Designing an antibody Fv against a winged helix-turn-helix regulator

The target, a winged helix-turn-helix transcriptional regulator from the Terrabacteria group (possibly one domain of it): MPKRQDDVLSGVLNDVLADKIIEVIQNDPKITQVELVKILNIPYRSLQRKMDEMKDSGRIERIGGKRYGHWKINE
The starting binder, an antibody Fv with heavy chain (H:) and light chain (L:): VH: EVQLVESGGGLVQPGGSLRLSCAASGFIILIDDMHWVRQSPGKGLEWVARILAILGITRYADSVKGRFTISADTSKNTAYLQMNSLRAEDTAIYYCSRQPKGPGSYLEYWGQGTLVTVSS VL: DIQMTQSPILLSASVGDRVTITCRASQDINNRLAWYQQRTNGSPRLLIYSTSKLHSGVPSRFSGSRSGTDFTLTISSLQPEDIADYYCQQYNQEPLTFGAGTKVEIK

Computed backbone of the complex, before any changes:
Amino acid sequence: MPKRQDDVLSGVLNDVLADKIIEVIQNDPKITQVELVKILNIPYRSLQRKMDEMKDSGRIERIGGKRYGHWKINE
Amino acid sequence: EVQLVESGGGLVQPGGSLRLSCAASGFIILIDDMHWVRQSPGKGLEWVARILAILGITRYADSVKGRFTISADTSKNTAYLQMNSLRAEDTAIYYCSRQPKGPGSYLEYWGQGTLVTVSS
Amino acid sequence: DIQMTQSPILLSASVGDRVTITCRASQDINNRLAWYQQRTNGSPRLLIYSTSKLHSGVPSRFSGSRSGTDFTLTISSLQPEDIADYYCQQYNQEPLTFGAGTKVEIK
Repeated sequence: MPKRQDDVLSGVLNDVLADKIIEVIQNDPKITQVELVKILNIPYRSLQRKMDEMKDSGRIERIGGKRYGHWKINE
Repeated sequence: EVQLVESGGGLVQPGGSLRLSCAASGFIILIDDMHWVRQSPGKGLEWVARILAILGITRYADSVKGRFTISADTSKNTAYLQMNSLRAEDTAIYYCSRQPKGPGSYLEYWGQGTLVTVSS
Repeated sequence: DIQMTQSPILLSASVGDRVTITCRASQDINNRLAWYQQRTNGSPRLLIYSTSKLHSGVPSRFSGSRSGTDFTLTISSLQPEDIADYYCQQYNQEPLTFGAGTKVEIK
């Protein structure tokens, strides 16, 4: 297995995960990360890391506080 | 060229089982959401189940939970619907469908369908 | 569950007519609405997604619009090949739900 194929598969997985996060947030903007972990079937640290990346890139945004806030999708 | 070919339909008695197959070509099912949707004269189009194999995600309509199982064999690029404890109201044409890449569960490609008839 | 109420059930029109099909959602679904065409003995075919975006290969005579929870599919000039059943589908939440369909026929 060439190293390039592994990099392509990892990139594809990251894209799929981002799209699914967006889809779930669109359906439930108030969803918590705990609930998201259950829906996405991934480790909590992996979700946190991915969502932090998406926040840093401006693709999603947390509006309001931890308990009563919601997610906003910027696109 | 994207193609989806369903198979495995037939006549079965109430309480019986069937396994439907959805052979995919022109794309890799591992990374795309795949859906089963059924169509009957009484209930029209009705969403049944979805799978996103790369993440291990499966979801089901309430009417089939506990009786139907969606799965995929990525080495054969084929999705399956195992249907157990079949009832008369499960009689329908079953389509598999591919959701496009990106967010949004609208159904871009559909197979030709396979007929399941549940009758005593 | 989100109910999609589609009207009319049957629509008879002449070639060249402007026809409209309406779908009402039982609650807000944002723009997450798709339209499908199904010809006799055929499978559903995606026409429109996100309320108004034409899927690739769909003729420009098809368009979609929204007013609140009311969604409209419009065929600006009905052609003989547009004889089909048409369905709306919401994808704002699971379960994905469809309208009951509209049969379009030529007088």

Numbering runs sequentially along each chain. The site is mostly helical: V12, L13, V16, L17, D19, K20, I22, E23, V24, Q26, N27, I39 and L40 lie in helices, P29, N41 and I42 in loops. It offers a greasy patch, a charged pair (K20 and E23) and a polar edge (Q26 and N27). In the starting model, H:I31, H:L52, H:I54, H:L55 and H:I57 cover the greasy patch. H:D33 forms a salt bridge with the target's K20, and H:R50 one with its E23. H:Q99, H:G102, H:P103, H:G104 and H:S105 line D19, I22 and E23, while L:R32 reaches Q26.

No measured affinities support anything below; structures and outcomes alike are computed. Each round edits the running best. If the result ranks higher, all its edits are kept; if not, all are dropped.

What happens when H:L52I, H:G56P, H:S105T and L:R32Q are made together? The set is predicted to be deleterious, so the starting design remains the running best. H:L52 packs on the target's V16, H:S105 hydrogen-bonds to E23, and L:R32 holds the backbone of Q26 through its side chain. The model gives no reliable pose for the variant. One possible reason is that glutamine, shorter than arginine, holds Q26 less well, but four edits share the result.

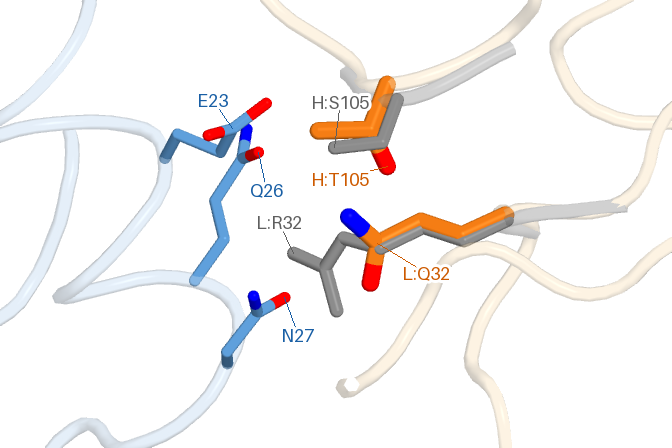
L:R32Q and H:S105T laid onto the earlier design's pose, with the old side chains gray, the new ones orange and the target's E23, Q26 and N27 blue. Dashes in these pictures mark polar contacts in a single prediction; the text follows the consensus of the predictions, so the two can differ.

Do H:L55F, H:I57L and L:E94Y help? They rank lower, and the running best stands. H:L55 packs on the target's L17 and K20 and its backbone bonds to N41; H:I57 packs on L40; L:E94 has no steady contact. The new pose is too uncertain to read. Both heavy-chain edits keep a greasy side chain, so the contacts do not explain the loss.

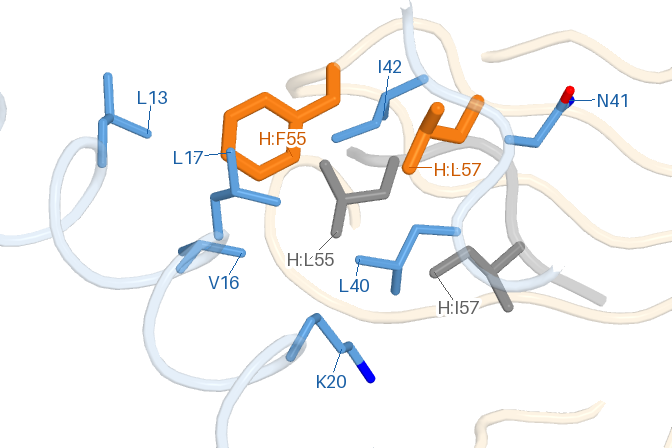
H:L55F and H:I57L near the target's L13, V16, L17, K20, L40, N41 and I42.

What if H:L52N, H:G56P, H:R59K and L:R32L are combined? The modelled interface deteriorates, and nothing is carried forward. H:L52 loses its greasy side chain beside the target's V16, and L:R32 its hydrogen-bonding group at Q26. H:G56 only grazes N41, and H:R59 has no steady contact. No dependable pose emerges. Polar asparagine is probably a poor partner for V16, though the round cannot isolate it.

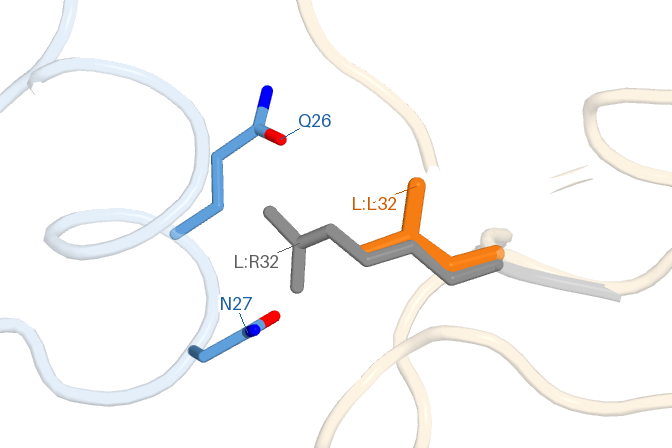
L:R32L laid onto the earlier design's pose, near the target's Q26 and N27.

Can H:R50Q, H:G102D and L:R32N improve the charged region? Predicted affinity decreases, and the running best is unchanged. H:R50 bridges to the target's E23 despite sitting close to the like-charged K20, and the backbone of H:G102 bonds to D19. The variant's placement is unresolved. Glutamine has no charge to keep the salt bridge, which likely hurts, but the other two edits may also matter.

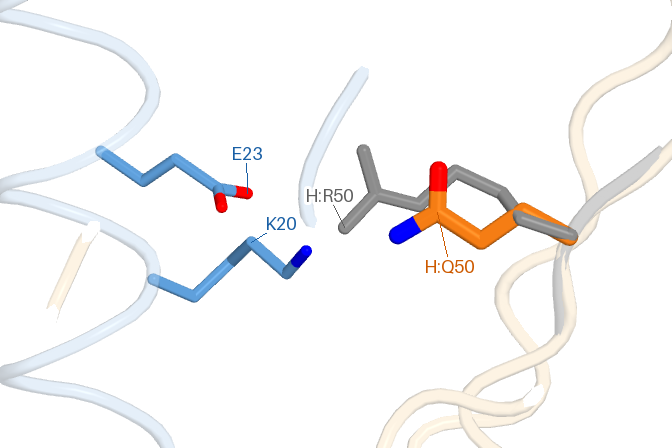
H:R50Q laid onto the earlier design's pose, near the target's K20 and E23.

How do H:I31T, H:I54L, L:Y91E and L:N92K fare? They are predicted to bind worse, and all four are dropped. H:I31 packs on the target's V12, and H:I54 on L13 and V16; the two light-chain residues make only slight contact with N27. The variant's own contacts cannot be trusted. Threonine is more polar than isoleucine and may suit V12 less, but that is only one candidate among four.

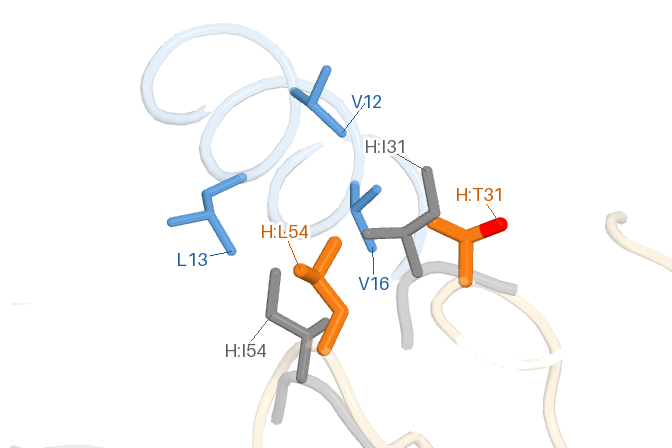
H:I54L and H:I31T near the target's V12, L13 and V16.

Would H:D33E, H:L55E and L:R32Y be an improvement? The answer is a lower rank, with the running best kept. H:D33E preserves the negative charge that faces the target's K20, while L:R32Y replaces the side chain that holds Q26. H:L55E puts a charge where leucine packs on L17 and K20. Again the model settles on no clear pose. A charged group beside L17 is a plausible cost, though not a proven one.

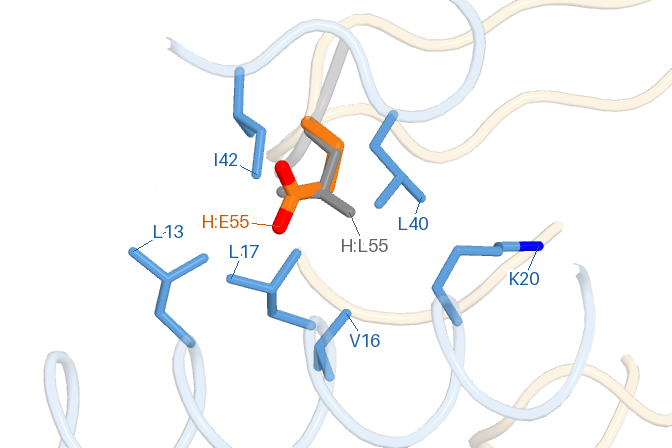
H:L55E laid onto the earlier design's pose, near the target's L13, V16, L17, K20, L40 and I42.

What follows from H:D33Y, H:R50Y, H:L52V and H:I57A? This round is predicted to be deleterious, so the design does not change. H:D33 and H:R50 supply the salt bridges to the target's K20 and E23; H:L52 packs on V16 and H:I57 on L40. The replacement contacts are not resolved. Tyrosine is neutral, so both salt bridges must go, which probably contributes alongside the two smaller greasy side chains.

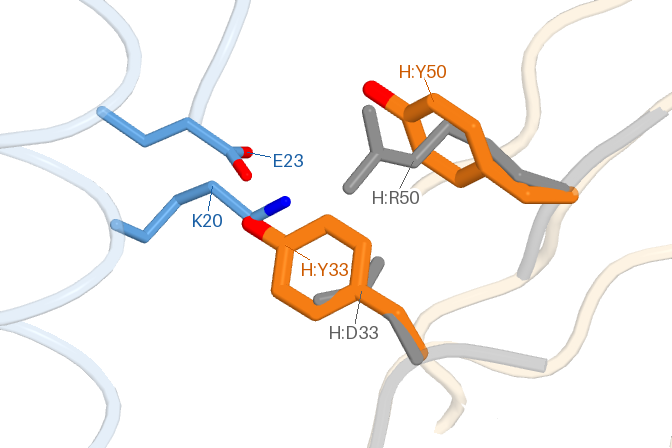
H:D33Y and H:R50Y laid onto the earlier design's pose, near the target's K20 and E23.

Is the pair H:D33S and H:L55I tolerated? It ranks lower, and neither edit is kept. Before the change, H:D33 bridges to the target's K20, and H:L55 packs on L17 and K20. Afterwards there is no pose firm enough to compare. Serine cannot replace aspartate's charge, a likely weakness, but H:L55I changes too and the pair is not separated.

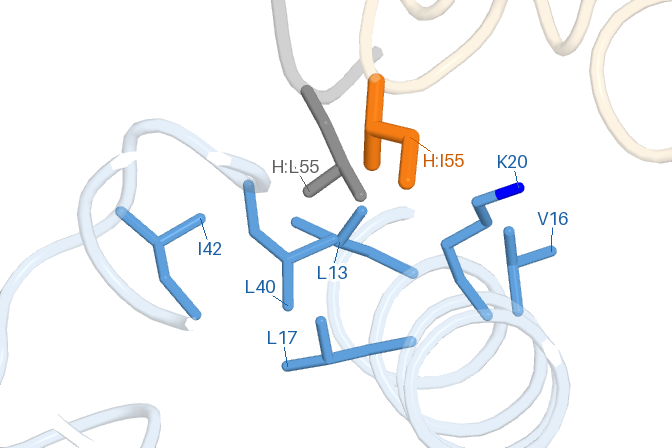
H:L55I near the target's L13, V16, L17, K20, L40 and I42.

What do H:R50S, H:L52V, H:R59K and L:N92D do? The modelled interface deteriorates once more, and the running best stays put. H:R50 gives up its salt bridge to the target's E23, and H:L52 is trimmed where it packs on V16. H:R59 has no steady contact, and L:N92 only brushes N27. The resulting pose is unclear. Losing the arginine's charge is a reasonable suspect, in company with three other edits.

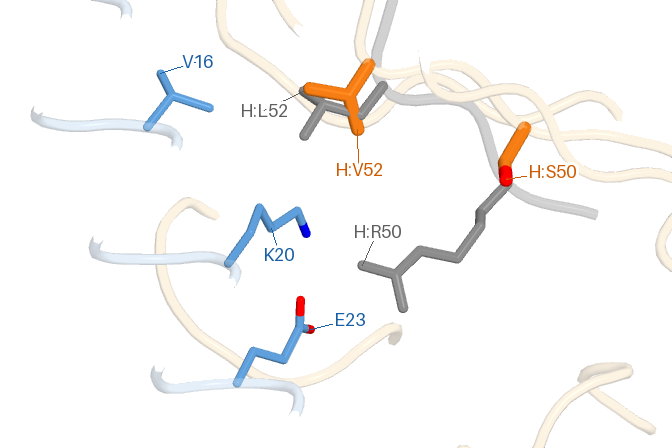
H:L52V and H:R50S near the target's V16, K20 and E23.

Can H:L55K, H:I57Y and L:Y91N work together? They are predicted to bind worse, and none is retained. H:L55 packs on the target's L17 and K20, H:I57 packs on L40, and L:Y91 lies lightly against N27. The model offers no trustworthy view of the new contacts. Lysine brings a positive charge towards K20, which may repel it; the result says little about H:I57Y by itself.

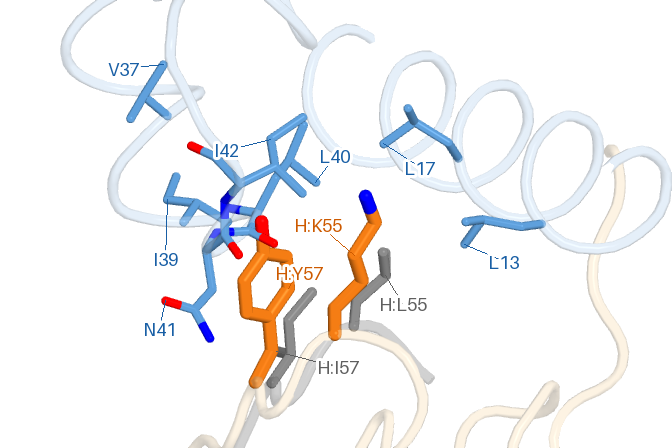
H:L55K and H:I57Y laid onto the earlier design's pose, near the target's L13, L17, V37, I39, L40, N41 and I42.

And H:I57R with H:Q99Y? Predicted affinity decreases, leaving the running best as it is. H:I57 packs on the target's L40, and H:Q99 hydrogen-bonds to E23. How the new side chains sit is not settled. Charged arginine is probably a poor exchange for isoleucine against L40, but H:Q99Y could account for some or all of the loss.

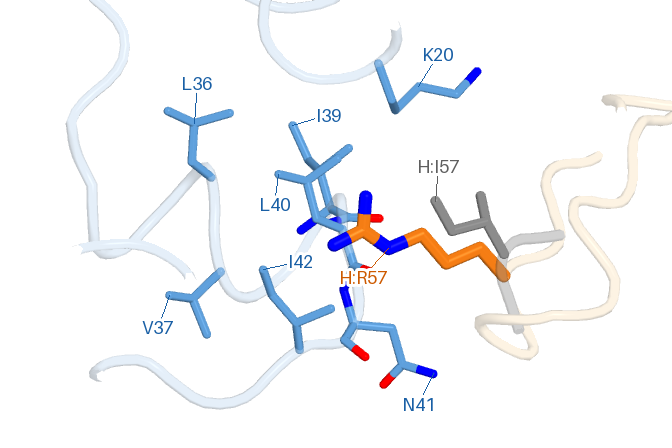
H:I57R laid onto the earlier design's pose, near the target's K20, L36, V37, I39, L40, N41 and I42.

What if H:I57Y is paired with L:Q93R? The pair is predicted to be beneficial, and both edits enter the running best. H:I57 touches only the target's L40, whereas H:Y57 packs on K20, V24, I39 and L40. L:R93 makes light contact with Q26, N27 and P29. H:L52 also gains K20, L:R32 a hydrogen bond to Q26, and the backbone of L:E94 one to N27; the backbone bond from H:G104 to E23 disappears. Tyrosine's larger aromatic side chain probably covers more surface, though L:Q93R shares the credit.

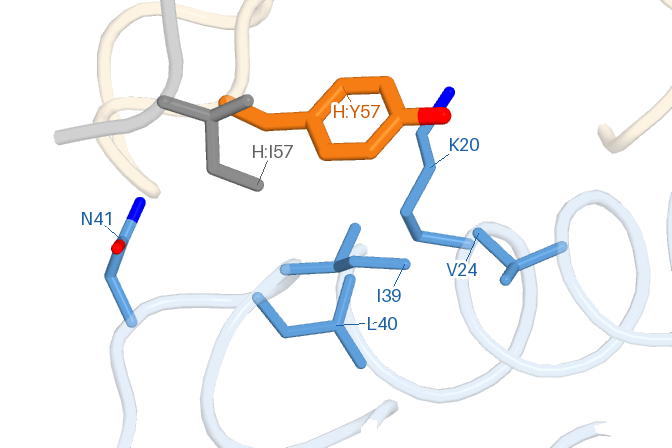
H:I57Y near the target's K20, V24, I39, L40 and N41.

Does adding H:S105P, L:R32N and L:N92Y, while returning L:R93 to glutamine (L:R93Q), help? It ranks lower, so L:R93 stays and the other edits are dropped. This time the contacts can be read. H:P105 packs on the target's E23 but loses serine's hydrogen bond. L:N32 only skims Q26, where L:R32 bonds and packs; L:Y92 no longer reaches N27, and L:Q93 touches N27 alone. Asparagine is probably too short to replace arginine at Q26, one of several possible causes.

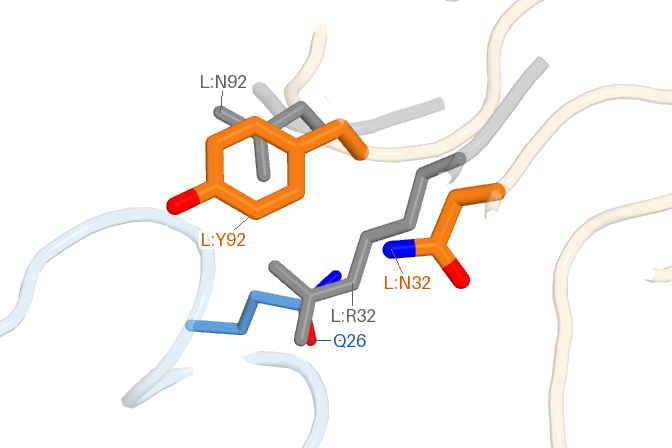
L:R32N and L:N92Y near the target's Q26.

How does the design take H:I31L, H:R59T, H:G102S and H:P103N? It ranks far lower, a large drop, and the running best is untouched. H:I31 packs on the target's V12 and H:P103 on I22 and E23, while H:R59 and H:G102 lie lightly against N27 and D19. No usable pose remains. Polar asparagine probably suits I22 less well than proline, but the four edits are not separated.

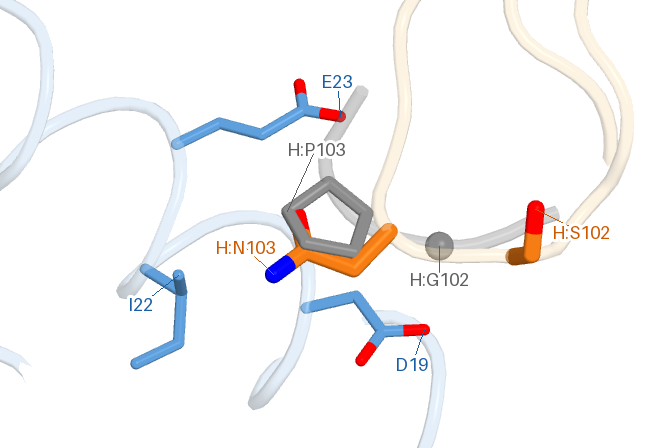
H:P103N and H:G102S near the target's D19, I22 and E23.

What about H:L55F, H:G56M, L:R32M and L:N92F? Predicted affinity increases, and all four are carried forward. H:F55 packs on the target's V16, L17, K20, L40 and I42 and keeps its backbone bond to N41; H:M56 keeps its own and adds packing there. L:M32 gives up a hydrogen bond but still packs on Q26, joined by L:F92. H:I31 loses V12, and H:L52 loses V16. Phenylalanine's greater bulk probably fills the greasy patch better, yet H:L55F also sits in an earlier losing set, so its partners may matter.

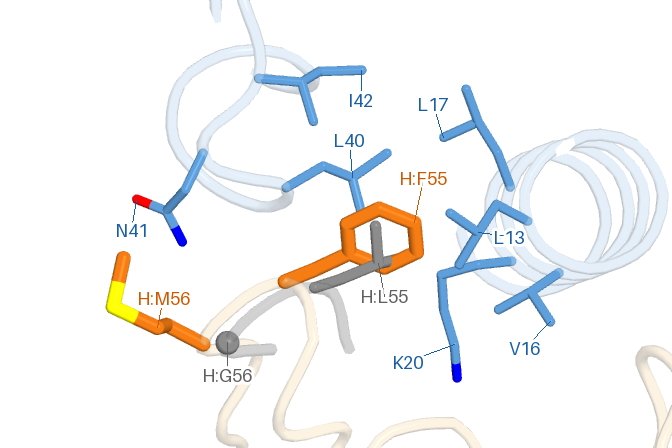
H:L55F and H:G56M near the target's L13, V16, L17, K20, L40, N41 and I42.

Can the design absorb H:I54V, H:K101R, H:G104T and H:E108D? It is predicted to bind better, and the whole set is kept. The contacts do not explain why. H:V54 rests only lightly on the target's L13 and V16, where isoleucine packs on L13. H:R101 now skims V12, V16 and D19, H:T104 still grazes E23, and H:D108 touches nothing. H:F55 even loses packing on K20, and H:M56 on N41.

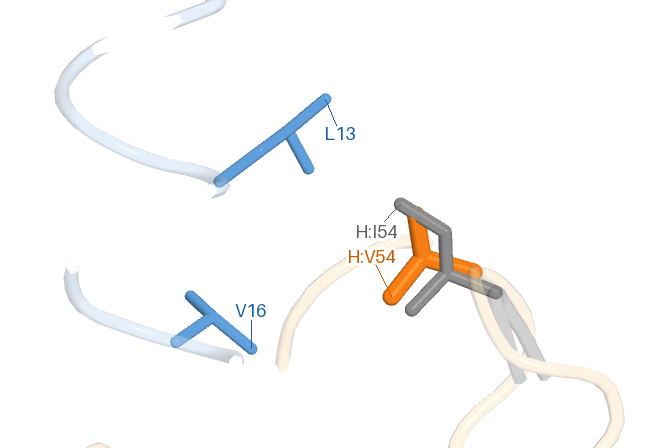
H:I54V near the target's L13 and V16.

What do H:T58I, H:S105P and L:E94W bring? The modelled interface improves, and all three join the running best. L:W94 keeps the backbone bond to the target's N27 and the packing there. H:P105 swaps a hydrogen bond to E23 for a light touch, and H:I58 has no steady contact. Elsewhere, H:Y57 gains a hydrogen bond to E23, and the backbone of H:G102 one to K20. Tryptophan's large aromatic side chain may strengthen the packing on N27, but the edits are not tested apart.

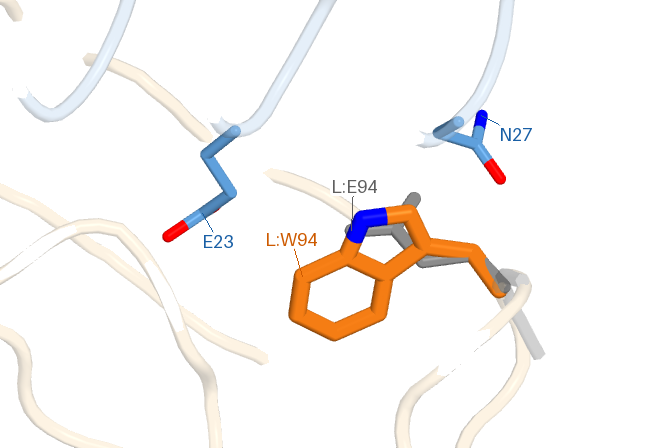
L:E94W near the target's E23 and N27.

That design is the overall best, predicted to rank far above the start, with a confidently modelled interface: VH: EVQLVESGGGLVQPGGSLRLSCAASGFIILIDDMHWVRQSPGKGLEWVARILAVFMYIRYADSVKGRFTISADTSKNTAYLQMNSLRAEDTAIYYCSRQPRGPTPYLDYWGQGTLVTVSS VL: DIQMTQSPILLSASVGDRVTITCRASQDINNMLAWYQQRTNGSPRLLIYSTSKLHSGVPSRFSGSRSGTDFTLTISSLQPEDIADYYCQQYFRWPLTFGAGTKVEIK

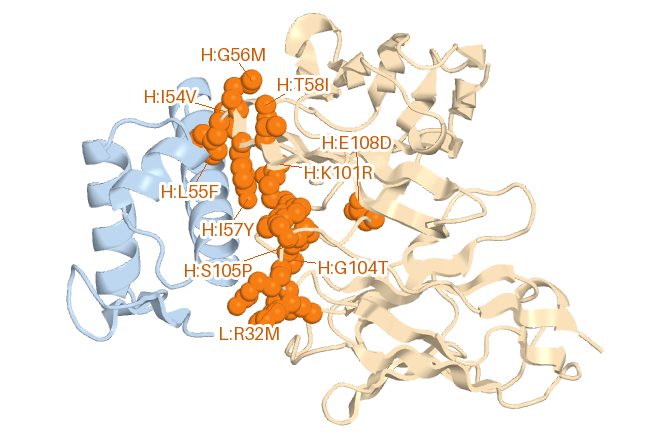
The whole final complex, with the target pale blue, the binder pale orange and the side chains that differ from the start shown as orange spheres.

What does this target want from a binder? The predictions favor opposite charges at its charged pair: H:D33 for K20 and H:R50 for E23. Every replacement tried at either position ranks lower, though always with other edits. Over the greasy patch they favor a large aromatic at H:55 and H:57. Phenylalanine and tyrosine there each appear in one losing set too, so neither is sure to help in any company. Charged residues at both positions, and alanine at H:57, occur only in losing sets. H:L52 is best left alone, since isoleucine, valine and asparagine all rank lower in combination.

Around D19, I22 and E23, keeping H:Q99, H:G102 and H:P103 looks prudent. H:S105P has a mixed record, and H:G56P appears only in losing sets, whereas H:G56M is in a winning one. At the polar edge, Q26 and N27 accept L:M32, L:F92, L:R93 and L:W94. Greasiness alone is no guarantee, because L:R32L falls in a losing set. Most edits arrive in groups, so these are leanings about positions, and single-edit tests would be needed to firm them up.